# Side-chain swaps in a minibinder against a methyltransferase-related protein

The target was the methylated-DNA-protein-cysteine methyltransferase related protein of *Pseudomonas panipatensis*.

Target sequence: MCQRPSPSAPSAPDRQSQQMRREAIYLALSQVPQGFVVSYGELAALAGLGRAARLVGRILGQLPEDSRLPWHRVIAAGGRISLPLGSPSGDEQRARLRAEGVRIHNDRVDIRRHGWLSNQLS

Starting binder: QSFYDKLSPEEKEAFLEWAAKYFIENGIISPSLSSDEIYEYRSRRFTINPFLAKNLIKKFLRQQ

All structures and binding outcomes were computed predictions, not measurements.

## p.Ile28Met

With p.Ile28Met, the binder's predicted hold on the target loosened greatly. Ile28, in a binder loop, had rested against target Glu23, Tyr26 and Leu27, whereas the variant could not be placed with confidence. The longer, more flexible methionine may have fitted this surface poorly.

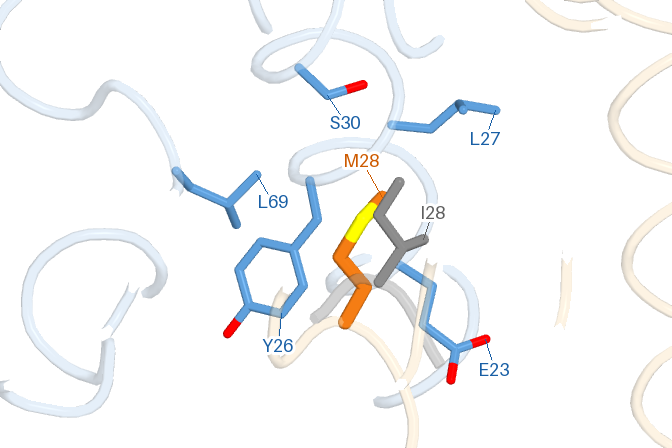
p.Ile28Met near target Glu23, Tyr26 and Leu27, with the old side chain gray, the new one orange and target residues blue. The close-ups each come from a single predicted structure, whose polar contacts are dashed; some don't hold up in repeat predictions, and the text doesn't count them.

## p.Arg45Ile

The p.Arg45Ile variant was predicted to bind more strongly than the starting design and became the incumbent. Neither side chain at this position in binder helix 2 made lasting contact with the target, so the contacts did not explain the gain.

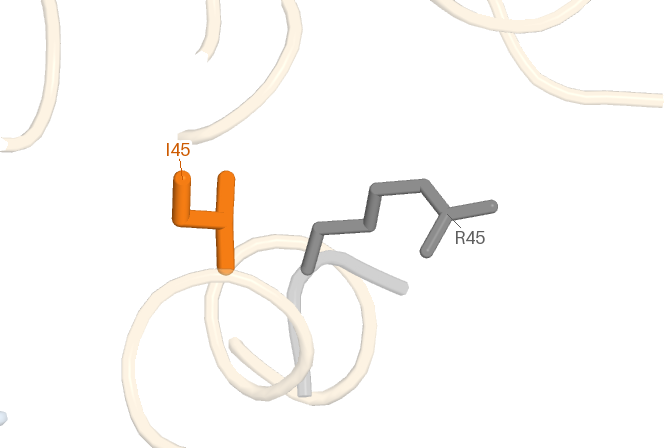
p.Arg45Ile, with no target residue close enough to draw.

## p.Ile28Leu

The p.Ile28Leu swap appeared detrimental to predicted binding and was dropped. In the binder loop, leucine kept target Tyr26 and Leu27 but traded Glu23 for Ser30. Since methionine had also fared badly, the site probably favored isoleucine's branching next to the backbone over hydrophobicity alone.

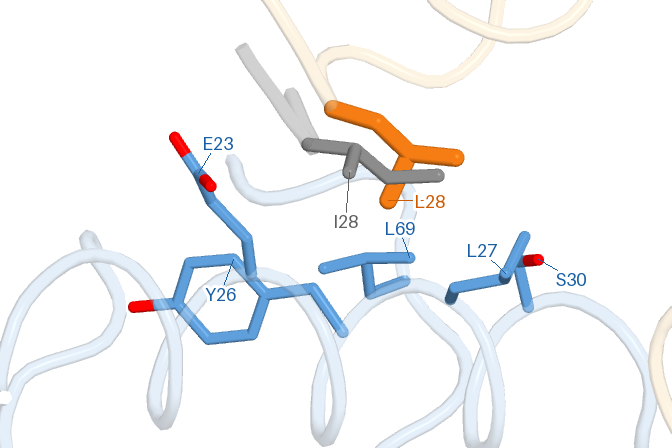
p.Ile28Leu near target Glu23, Tyr26, Leu27 and Ser30.

## p.Leu52Gln

With p.Leu52Gln, the modelled hold loosened, and the incumbent stayed. Leu52, in binder helix 3, had packed against target Ala28, Gln31 and Leu46, with a backbone hydrogen bond to Gln31. Glutamine instead lay against target Leu27 and Ala28 and hydrogen-bonded to the Ala24 backbone, which apparently did not make up for losing Gln31 and Leu46.

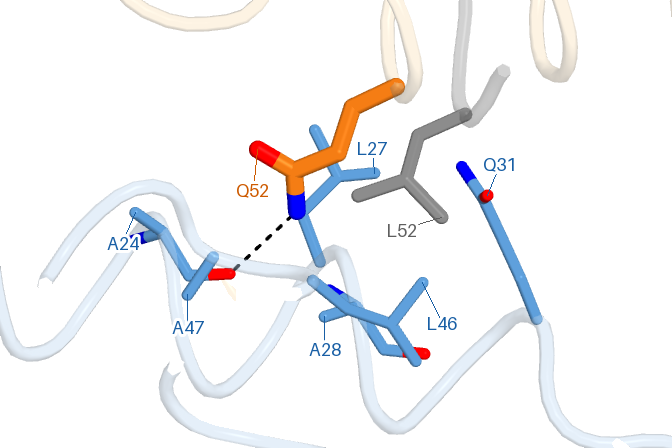
p.Leu52Gln among target Ala24, Leu27, Ala28, Gln31 and Leu46.

## p.Phe23Ile

The p.Phe23Ile variant was expected to bind far less strongly than the incumbent. Phe23, in binder helix 1, had leaned on target Leu27; with isoleucine, no reliable binding arrangement emerged. The smaller side chain may have lacked the ring's reach and flat surface.

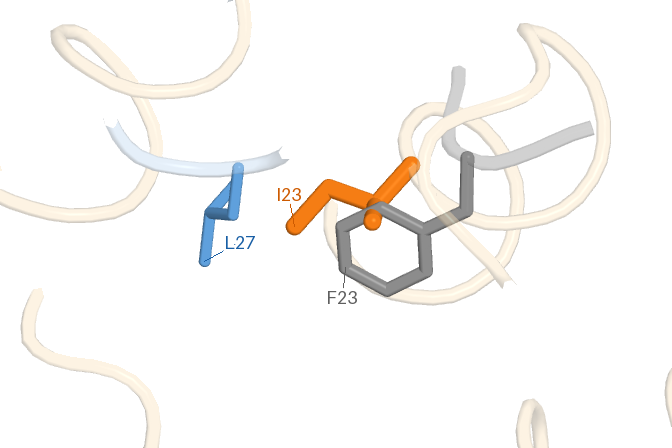
p.Phe23Ile beside target Leu27, with the variant laid onto the earlier design's pose.

## p.Glu25Asp

The p.Glu25Asp swap appeared inconsequential for predicted binding and was not kept. Glu25, in binder helix 1, had hydrogen-bonded through its backbone to target Arg68, which the shorter aspartate only grazed. That bond therefore seemed to contribute little.

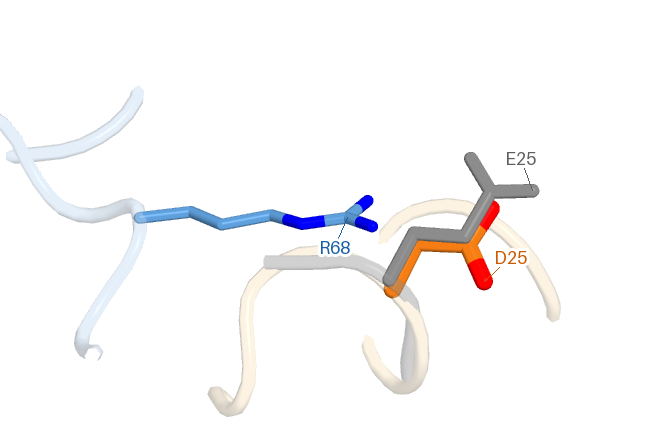
p.Glu25Asp beside target Arg68.

## p.Asn49Phe

With p.Asn49Phe, the computed hold loosened sharply. In the incumbent, Asn49 of a binder loop only brushed target Ala45 and Leu46, while phenylalanine pressed against Ala24 and Ala47. The bulky ring may have disturbed the seating of the loop, despite its added packing.

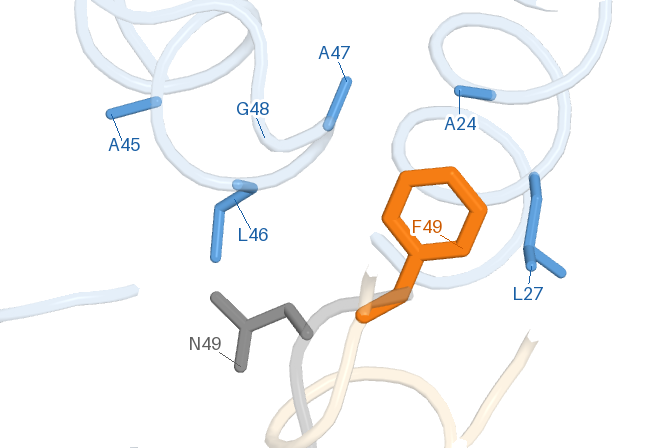
p.Asn49Phe near target Ala24, Ala45, Leu46 and Ala47.

## p.Leu56Ile

The p.Leu56Ile variant was predicted to bind much more weakly than the incumbent. Leu56, in binder helix 3, had lightly touched target Leu27 and Gln31; isoleucine packed against Leu27. Elsewhere, binder Tyr22 lost its packing and hydrogen bonds with target Ser30 and bonded to Gln31 instead, while binder Ile28 picked up Ser30. The altered branching may have shifted the binder at Tyr22's expense.

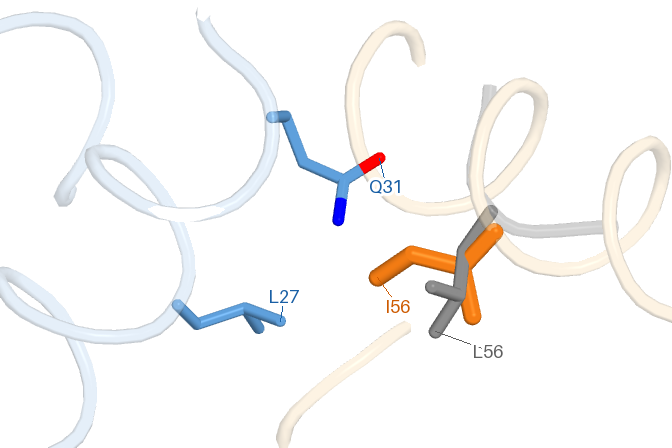
p.Leu56Ile beside target Leu27 and Gln31.

## p.Tyr41Leu

The p.Tyr41Leu swap appeared neutral for predicted binding, and the incumbent stayed. Tyr41, in binder helix 2, had lain against target Glu23, whereas leucine had no persistent partner. Binder Phe51 gained contact with target Leu117. Either this compensated, or the tyrosine had contributed little.

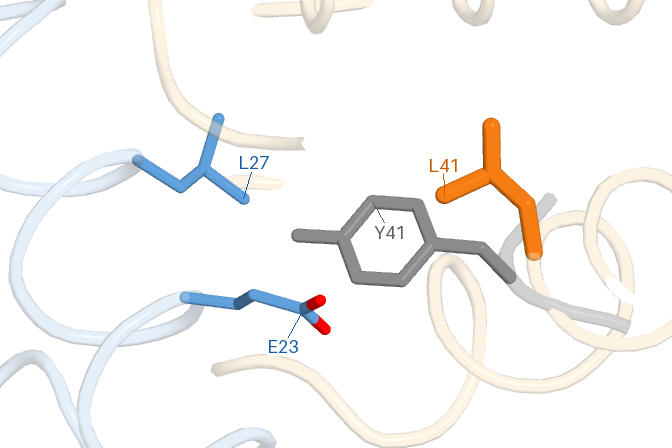
p.Tyr41Leu near target Glu23 and Leu27.

## p.Leu56Asp

With p.Leu56Asp, the expected hold loosened greatly. Binder Leu56 had skimmed target Leu27 and Gln31, and the aspartate variant had no dependable placement. A charge beside target Leu27 was probably costly, although the isoleucine result suggested that shape also mattered.

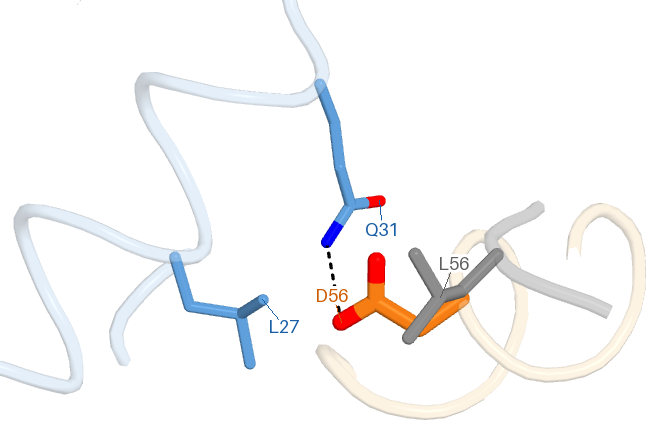
p.Leu56Asp beside target Leu27 and Gln31.

## p.Arg44Ala

The p.Arg44Ala variant was modelled as binding less strongly than the incumbent. Arg44, in binder helix 2, had packed against target Met20 and formed a salt bridge with Glu23. Alanine did neither, which plausibly explained the decline, and binder Glu25 also lost its backbone hydrogen bond to target Arg68.

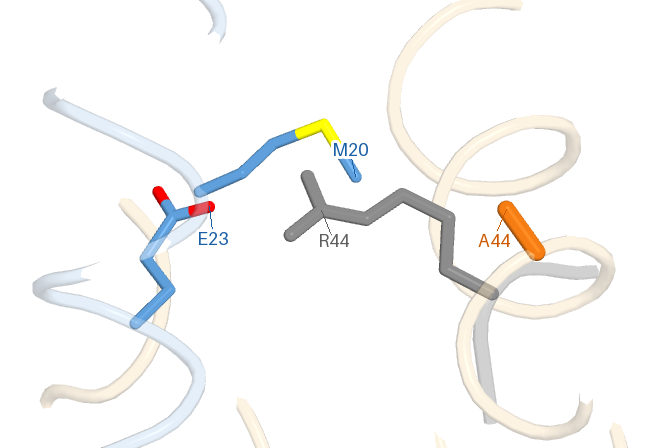
p.Arg44Ala near target Met20 and Glu23.

## p.Glu40Leu

The p.Glu40Leu swap appeared to make little difference to predicted binding and was not adopted. Neither residue at this position in binder helix 2 engaged the target consistently, so removing the charge probably left the interface undisturbed.

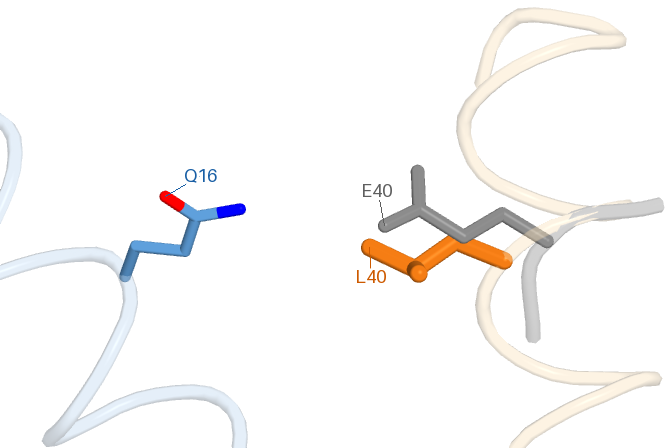
p.Glu40Leu near target Gln16.

## p.Leu52Lys

With p.Leu52Lys, the predicted hold loosened markedly. Binder Leu52 had nestled among target Ala28, Gln31 and Leu46, but the complex became uncertain with lysine. Together with the glutamine result, this suggested a largely nonpolar site that tolerated polarity poorly and a positive charge even less.

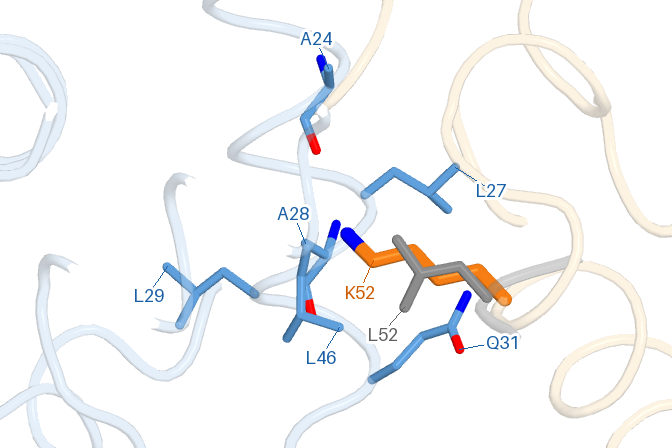
p.Leu52Lys among target Ala28, Gln31 and Leu46, with the variant laid onto the earlier design's pose.

## p.Arg44Ile

The p.Arg44Ile variant was computed to bind less strongly than the incumbent. Isoleucine preserved the binder's packing against target Met20 but could not form the salt bridge with Glu23. Alanine had lost that bridge too, pointing to charge pairing as arginine's main contribution.

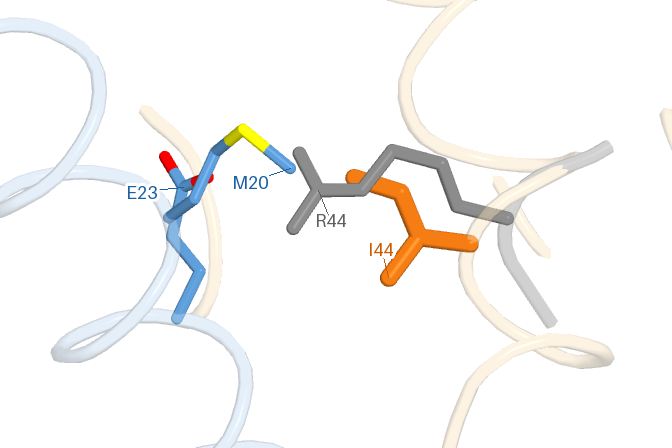
p.Arg44Ile near target Met20 and Glu23.

## p.Tyr41Arg

The p.Tyr41Arg swap appeared beneficial to predicted binding, and this variant, which retained Ile45, became the incumbent. Where binder Tyr41 had merely packed against target Glu23, arginine formed a salt bridge, and binder Leu56 also settled against target Gln31. Because leucine at position 41 had changed little, the gain probably came from the positive charge rather than from removing the ring.

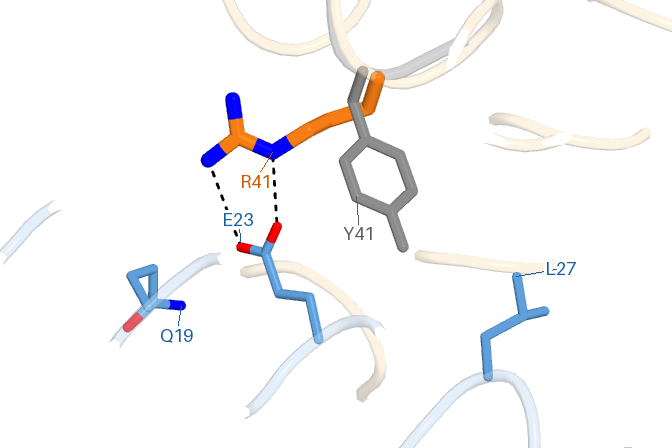
p.Tyr41Arg near target Gln19, Glu23 and Leu27.

## p.Leu56Glu

With p.Leu56Glu, the modelled hold loosened drastically. Binder Leu56 now packed against target Leu27 and Gln31, and the glutamate variant yielded no trustworthy arrangement. Greater length did not rescue an acidic side chain, consistent with a site that preferred both leucine's shape and its nonpolar character.

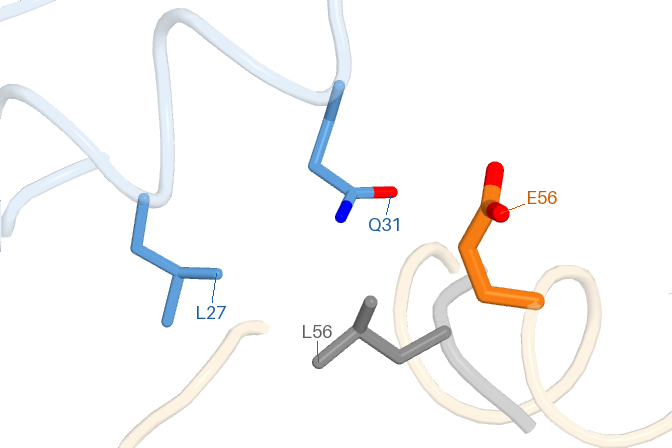
p.Leu56Glu beside target Leu27 and Gln31, with the variant laid onto the earlier design's pose.

## p.Glu13Lys

The p.Glu13Lys variant was predicted to bind about as strongly as the incumbent and was not carried forward. Neither side chain at this position in binder helix 1 had a stable target partner, which probably explained why reversing the charge mattered little.

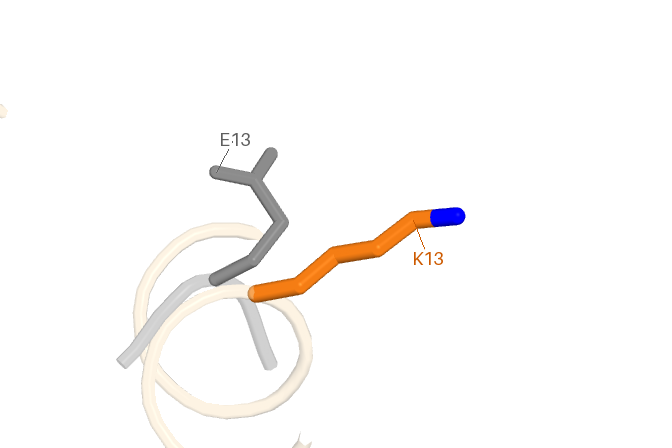
p.Glu13Lys, with no target residue close enough to draw.

## p.Arg41His

The p.Arg41His swap appeared detrimental to predicted binding, and the incumbent stayed. Histidine packed against target Glu23 and hydrogen-bonded to it, but the salt bridge was gone. Binder Leu52 gained target Leu27, while binder Phe51 and Leu56 lost target Gln120 and Gln31, respectively. A shorter, mostly uncharged side chain seemed a poorer partner for the carboxylate.

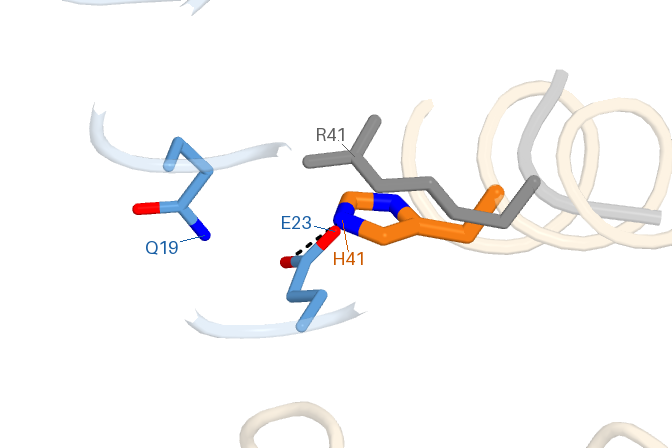
p.Arg41His near target Gln19 and Glu23.

## Final design

The best design carried p.Arg45Ile and p.Tyr41Arg. It was predicted to bind far more strongly than the starting design, with a confidently modelled interface.

Final binder: QSFYDKLSPEEKEAFLEWAAKYFIENGIISPSLSSDEIYERRSRIFTINPFLAKNLIKKFLRQQ

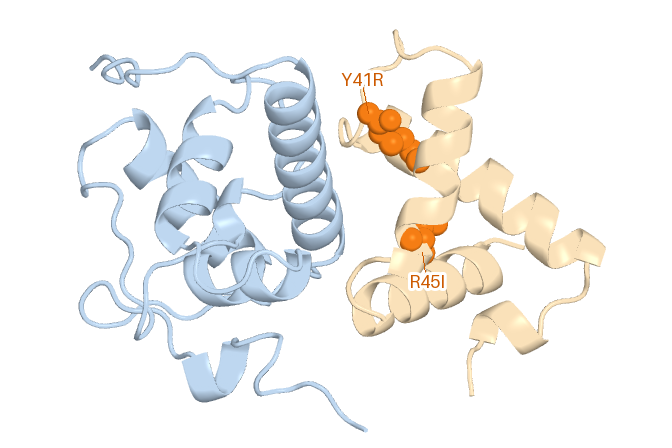
The final complex, with the target pale blue, the binder pale orange and the side chains that differ from the start as orange spheres.

## What the predictions favored

The predictions favored closely fitting hydrophobic side chains around target Leu27, Ala28 and Leu46: on the binder, an aromatic Phe23, a β-branched Ile28, and leucines at 52 and 56. They also favored long, positively charged side chains facing target Glu23, supplied by binder Arg41 and Arg44. Binder Ile45 was preferred to arginine for reasons the contacts did not reveal.

Other binder residues contributed contacts but were never swapped. Tyr22 hydrogen-bonded to target Ser30 and Gln31, Ile29 and Ile48 packed against target Glu23 and Leu27, respectively, and Phe51 lay against target Leu46, Trp116 and Gln120.

The swaps tried at binder positions 13, 25 and 40 were tolerated without predicted benefit. The predictions argued against polar or charged residues at binder position 52, acids at 56, a bulky ring in place of Asn49, and removing either arginine. Even conservative hydrophobic swaps at 23, 28 and 56 were disfavored, suggesting that this surface selected for shape as well as chemistry.